Interviewer: How does a nanobody grip a surface where oily methionine and phenylalanine side chains lie among charged glutamates and an arginine? That is the problem posed by this site on an SCP2 domain-containing protein from Pseudonocardiaceae.

The target, possibly one domain of the full protein, is: MEFMSQEHVEAMNELLTGSEEVSVAARKLPREYVLGYELTDGPADGATVHWQLRFGTGGTTFALTAVPDADVLLRGDWRVALTAMARNRRSEEQVDDGLVADGDMESLMAAVGEQFAVARKVATLETTFPV

The starting nanobody is: EVQLVESGGGLVQAGGSLRLSCAASGRTISDYNMGWFRQAPGKERTFVARIYNILNFTYYADSVKGRFTISRDNAKNTVYLQMNSLKPEDTAIYYCAATESYGSVEDYDYWGQGTQVTVSS

Structure prediction before any mutation:
């Protein structure tokens, strides 16, 4: 399945919804937190690509929608970001994804880092990158 | 559990560059948020840089932002600190650190022994 396609997001959400570990971590949160992505110059005639992660008190979910009320919004170029993500999946050396945080990323990591790490462990799937 | 050994320190002139390495053993660095700290003579140890094990996210002290870059190489189980445009005030013992925590950038569980960096004017 293609990385961050509708199929990929649905598959990840199925795994996250079925995970007790995700639910246990989520119940520790005092409120919902939202991390958004805004990736410019996307593959559909340069249209901006959006997705989001919601770290709710009942669990973590992905969606392919814009989120104007995100706690942090990561902005960057779609090609630069996905190229870096694909390389970081395969490469041991880290490459810059060009993403710039709008909002307090350090506070977000302090609040939801555990939930994010659990979600990544539970919902990492084999994908192909469209770059 | 995880053991950390720094290397790459030395004497360098102002404006110069050094690359520090932090070799980890016992556990994979991908399990940890990794950081660099420094302690100048007669001063408290202070935060320099952090790299999270998620999101490729890095965070820097204001005094080094734009000059220093933290990175990791999971295959070599090693964290790096690339230090450019070095100044005499960067003179310190540099420590590598690891934690499973996502909280304060100053709370780390595992520490290396340090490597000396001396920047001459």

Designer: At the outset, the binder's CDR2 loop covers target residues M105, M109 and F116, while Y102 in its CDR3 lies against the helical stretch from G113 to A117. Numbers run straight along each chain, with no antibody scheme. Every structure and binding effect here comes from computation, not measurement. Each mutant is built on and compared with the template, the leading design at that point.

Interviewer: What does F57G do in CDR2?

Designer: Predicted affinity falls sharply. The binder's F57 rests on target M105 and M109, whereas glycine makes no lasting contact. Binder L55 picks up target L35, but that apparently cannot replace the ring.

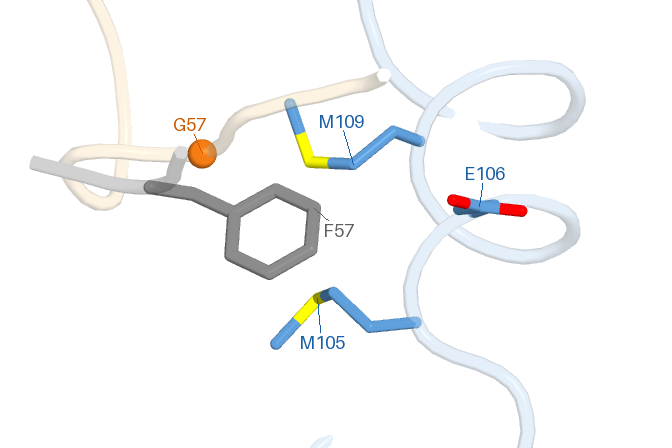
F57G is shown near target M105, E106 and M109, with the old side chain gray, the new one orange and target residues blue. Throughout, dashed lines are the polar contacts of just the one model drawn; a bond that most other predictions lack is treated as absent in the text.

Interviewer: And N53E+N56K, in the same loop?

Designer: The mutant is predicted to bind much more weakly. Position 53 trades a backbone hydrogen bond to target R120 for a salt bridge. K56 stays against target Q94 but drops asparagine's hydrogen bond to the V95 backbone, and binder F57 leaves M109. Those losses may outweigh the charge pairing, though neither substitution can be blamed alone.

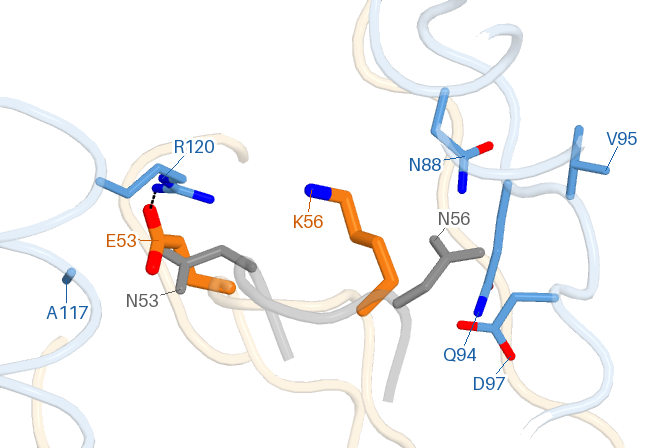
N53E+N56K is shown with target residues including Q94, V95 and R120.

Interviewer: What about N53D+I54Y?

Designer: Predicted affinity drops steeply, and no reliable bound arrangement emerges. The template's I54 nestles among target M109, G113, F116 and A117. Tyrosine may be too bulky there, but the aspartate could also contribute.

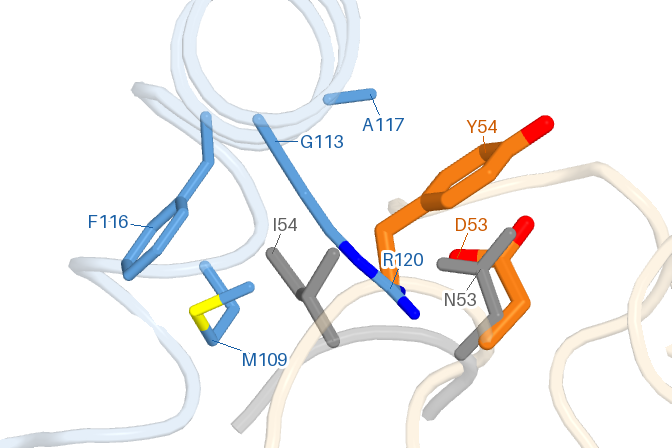
N53D+I54Y is shown with target M109, G113, F116, A117 and R120.

Interviewer: How does Y102I fare in CDR3?

Designer: It is predicted to bind far more weakly. Isoleucine keeps tyrosine's contacts with target G113 and E114 but misses A117, and binder F57 loses M109. New polar contacts, including a salt bridge from binder R50 to target E106, seem not to make up for the lost coverage.

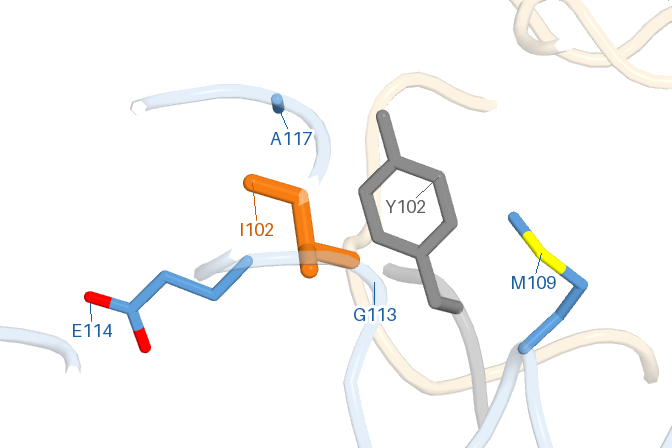
Y102I is shown with target M109, G113, E114 and A117.

Interviewer: Take L55K+Y102P.

Designer: There is a large fall in predicted affinity, with no trustworthy placement of the binder. Lysine puts a charge where leucine meets target F116, and proline removes a ring while constraining the CDR3 backbone. Either could be responsible.

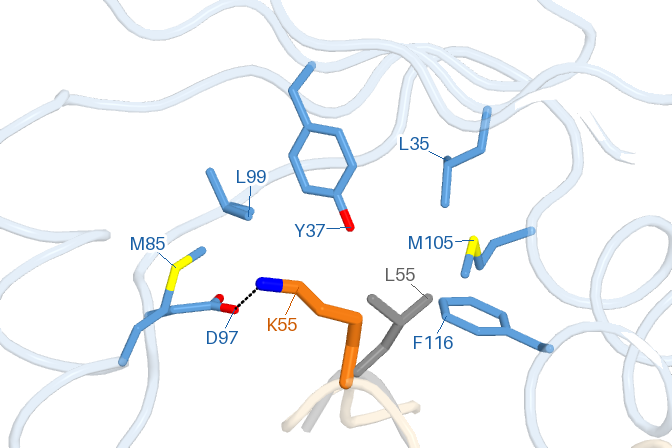
L55K is shown with target residues including L35, Y37, M105 and F116.

Interviewer: What happens with N53W?

Designer: Much weaker binding is predicted. In place of asparagine's backbone hydrogen bond to R120, tryptophan spreads over target F116, A117 and R120. Meanwhile binder L55 loses F116 and F57 loses M109, suggesting that the big ring displaces the rest of the loop.

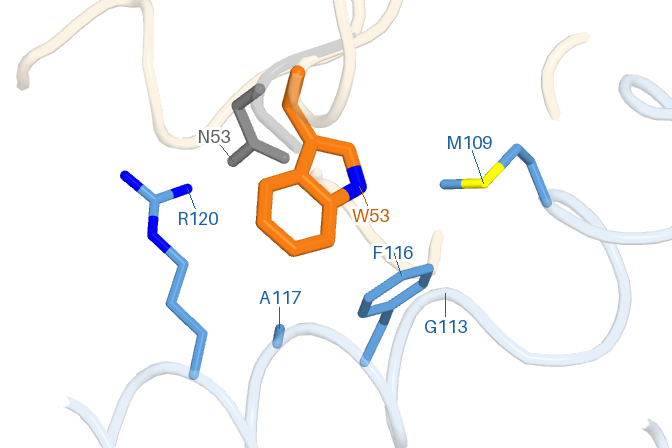
N53W is shown with target M109, G113, F116, A117 and R120.

Interviewer: And I54F by itself?

Designer: Predicted affinity plunges, and the complex has no dependable geometry. Phenylalanine is hydrophobic like isoleucine, so the likely trouble is fitting a rigid ring between target M109 and F116.

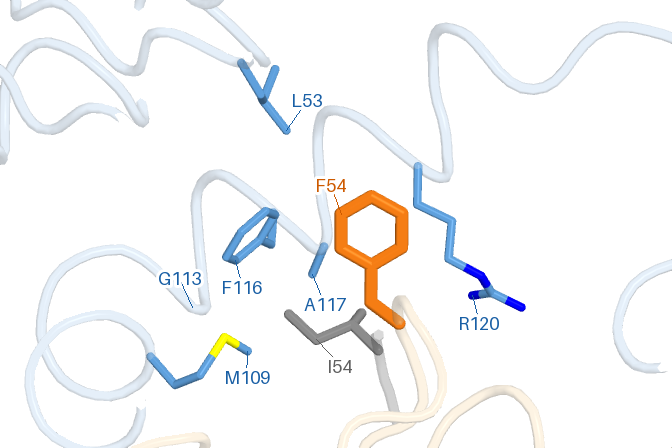
I54F is shown with target residues including M109, G113, F116 and A117.

Interviewer: What comes of I51V+L55I?

Designer: This mutant is predicted to bind more tightly and becomes the template. Binder position 51 only grazes target Q94 either way. L55 touches F116, while I55 reaches M105 and M109 too. Binder I54 gains a backbone hydrogen bond to R120, and F57 exchanges M109 for target A101. Isoleucine's branching plausibly fits this oily patch better, although the substitutions are never separated.

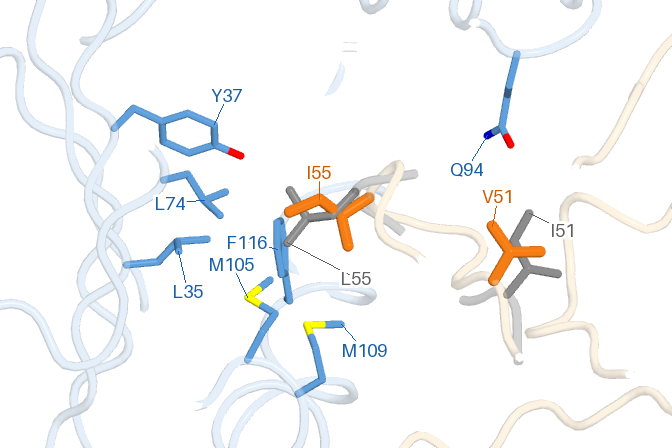
I51V+L55I is shown with target residues including Q94, M105, M109 and F116.

Interviewer: How about Y102H?

Designer: Predicted affinity falls. In this template, Y102 spans target M109, G113 and A117, and its backbone hydrogen-bonds to that of A110. Histidine retains only M109 and G113, though binder V105 gains contact with E106. The smaller ring seems to cover too little.

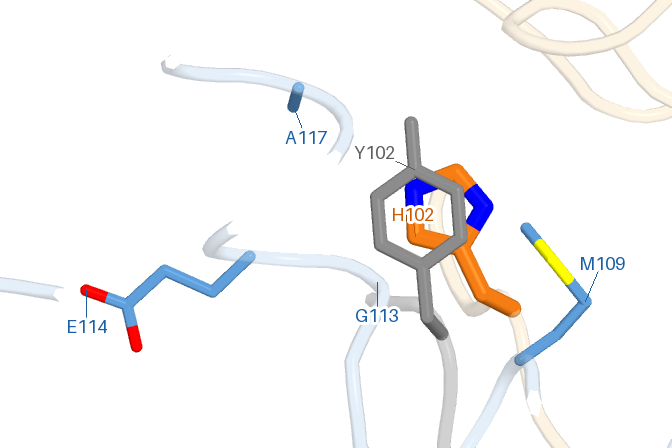
Y102H is shown with target M109, G113, E114 and A117.

Interviewer: And I54L+N56Y in CDR2?

Designer: The pair is predicted to bind more weakly. L54 preserves most of isoleucine's contacts, including the backbone hydrogen bond, but no longer nestles against target R120. Y56 lies along target Q94, V95 and D96 without asparagine's bond to the V95 backbone. Binder Y102 also loses A117, so the cost could have several sources.

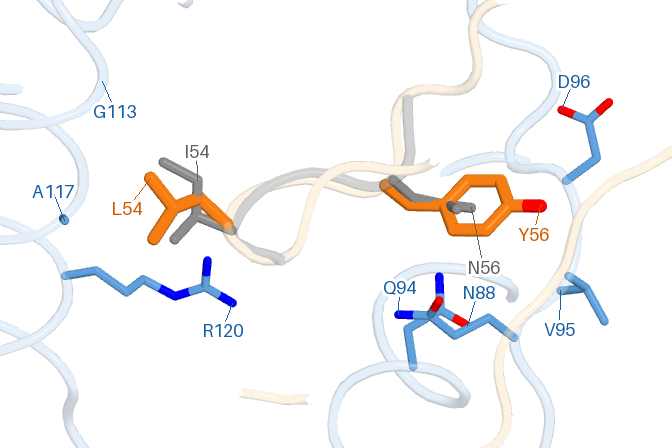
I54L+N56Y is shown with target residues including Q94, V95, D96, A117 and R120.

Interviewer: What does Y52F+G103W give?

Designer: A steep decline in predicted affinity. Binder position 52 meets target M109 with either ring. Glycine 103 just brushes target A110, while tryptophan reaches E114, and R50 pairs with E106. These contacts do not explain the decline.

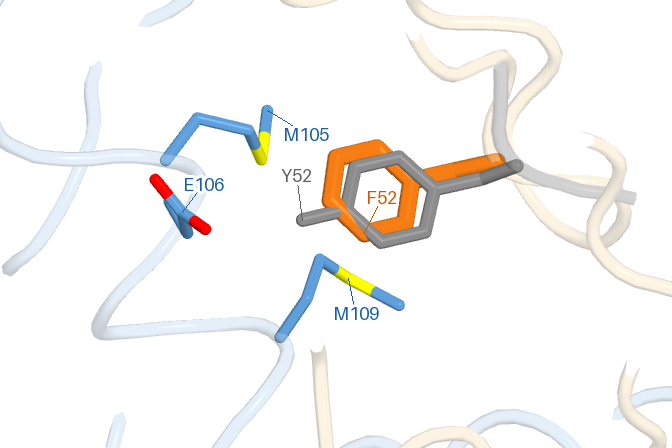
Y52F is shown with target M105, E106 and M109.

Interviewer: And Y59W+G103I?

Designer: Predicted affinity is essentially unchanged, so the template stays. Either ring at binder position 59 leans on target E106, and isoleucine, like glycine, only skims A110. The added bulk appears to find nothing new to hold.

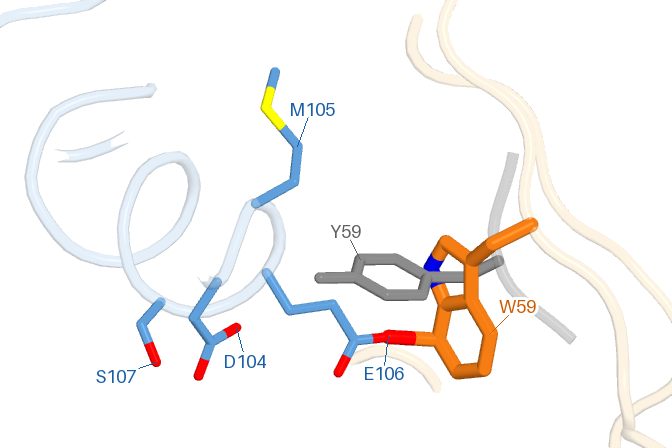
Y59W is shown with target D104, M105, E106 and S107.

Interviewer: What about Y102S+V105L, both in CDR3?

Designer: That mutant is predicted to bind much more weakly. Serine keeps only M109 from tyrosine's contacts. The binder's L105 presses on target E106, which valine scarcely reaches, but binder Y59 loses its own contact there. Losing the ring is a plausible cause, though leucine may share the blame.

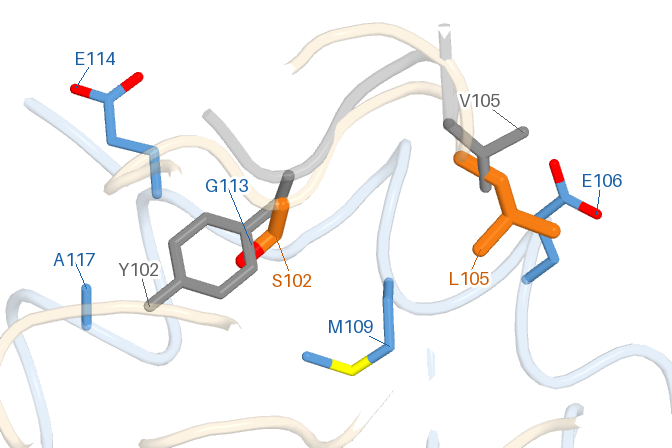
Y102S+V105L is shown with target E106, M109, G113, E114 and A117.

Interviewer: How does F57Y compare?

Designer: Predicted affinity rises, and the substitution joins the template. The ring stays on target M105, gives up A101 and gains a hydrogen bond to E106. Binder N56 loosens from Q94. Tyrosine seems suited to this boundary, with a ring for the methionine and a hydroxyl for the neighboring carboxylate.

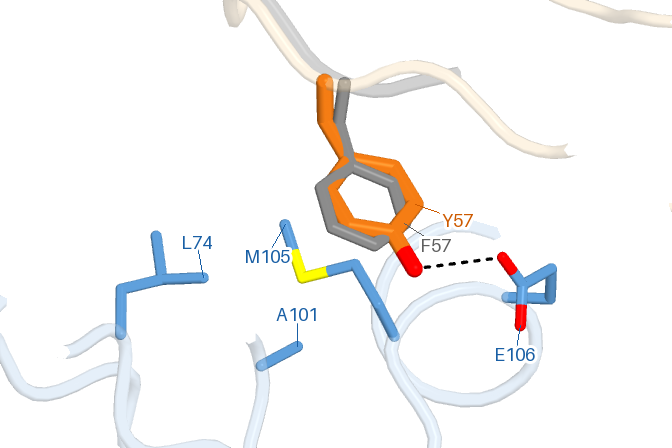
F57Y is shown with target L74, A101, M105 and E106.

Interviewer: And Y102M?

Designer: It is predicted to bind far more weakly. Methionine touches target M109 and G113 but lacks tyrosine's contact with A117, and binder I55 slips off target M105. Binder V105 gains a hold on E106, yet a flexible chain appears a poor replacement for the broad ring.

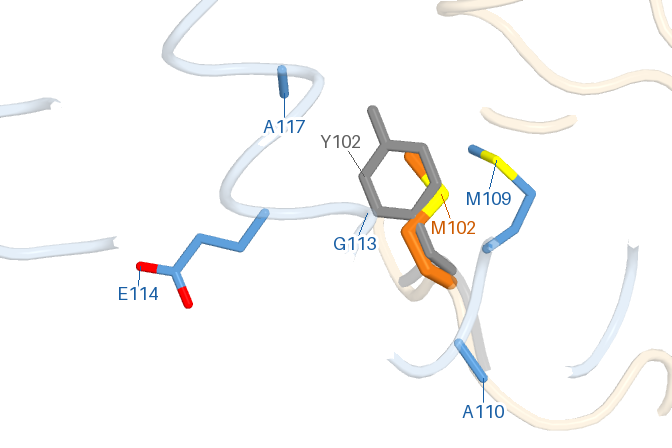
Y102M is shown with target M109, A110, G113, E114 and A117.

Interviewer: What is the effect of Y52H+Y102T?

Designer: Predicted affinity falls a long way. H52 keeps target M109 and adds a hydrogen bond to E106. T102 bonds to the M109 backbone but gives up A117. Binder I54 loses M109 and its bond to R120, and N56 releases V95. The new polar contacts probably cannot pay for that disruption.

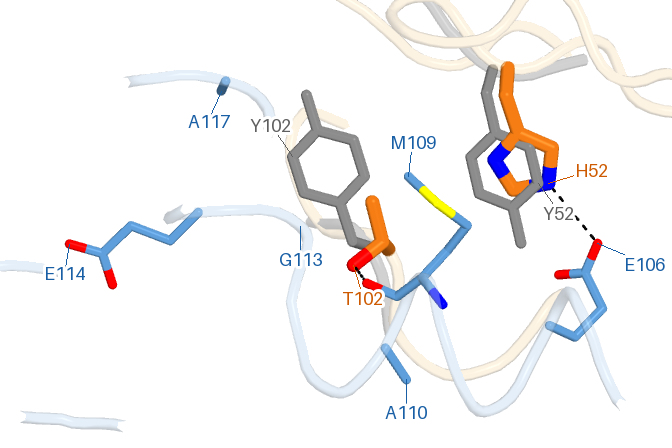
Y52H+Y102T is shown with target residues including E106, M109, G113 and A117.

Interviewer: And Y102G+G103K?

Designer: Much weaker binding is predicted. Glycine only brushes target G113 and E114, and lysine, replacing a faint contact with A110, finds no stable partner. Binder N56 switches its hydrogen bond from V95 to Q94. Leaving the helix uncovered is a likely cost, though the lysine's share is unknown.

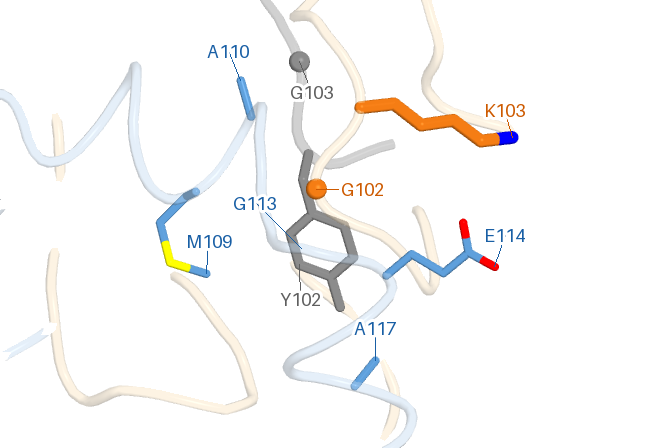
Y102G+G103K is shown with target M109, A110, G113, E114 and A117.

Interviewer: What does Y57L do?

Designer: Predicted affinity drops sharply. Leucine still meets target M105 but cannot hydrogen-bond to E106, and binder I55 loses M105. Together with the glycine and phenylalanine results, this suggests the position benefits from both ring and hydroxyl.

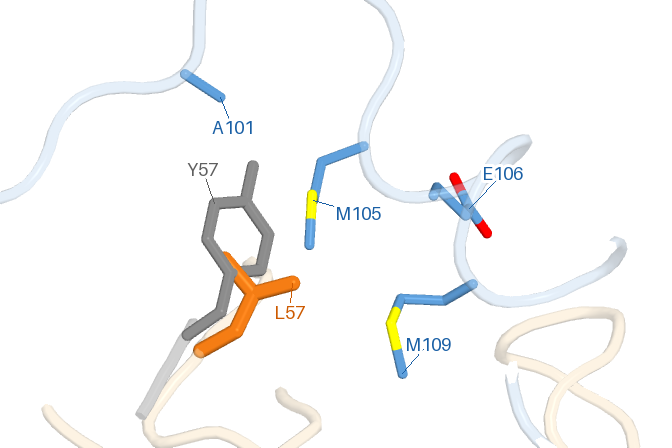
Y57L is shown with target A101, M105, E106 and M109.

Interviewer: Which design comes out ahead overall?

Designer: The one carrying I51V+L55I+F57Y. It is predicted to bind more tightly than the starting nanobody, with a confidently modelled interface.

Its sequence is: EVQLVESGGGLVQAGGSLRLSCAASGRTISDYNMGWFRQAPGKERTFVARVYNIINYTYYADSVKGRFTISRDNAKNTVYLQMNSLKPEDTAIYYCAATESYGSVEDYDYWGQGTQVTVSS

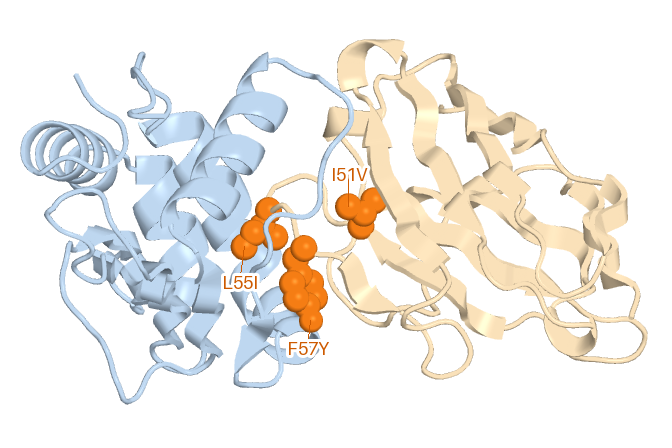
The whole final complex is shown with the target pale blue, the binder pale orange and side chains that differ from the start as orange spheres.

Interviewer: So what does this target want from a binder?

Designer: The predictions favor branched aliphatic side chains at the center, with tyrosines around them. Binder I54 and I55, the latter introduced alongside V51, cover target M105, M109, F116 and A117, and Y52 adds contact with M109. Position 57 does best as tyrosine, bridging M105 and E106. Y59 also meets E106, where tryptophan appears tolerated. Position 102 favors tyrosine over every replacement tried, probably because it spans M109, G113 and A117.

At the rim, the predictions favor keeping N53 and N56, the latter bonded to the target's V95 backbone. The framework meets the target's S91 to Q94 loop, with binder R19 and S71 engaging E93 and D73 placing a like charge nearby, but those positions are untested.

The models argue against bulky rings at 53 and 54, losing the ring at 57 or 102, and gaining a salt bridge or hydrogen bond at the expense of hydrophobic fit.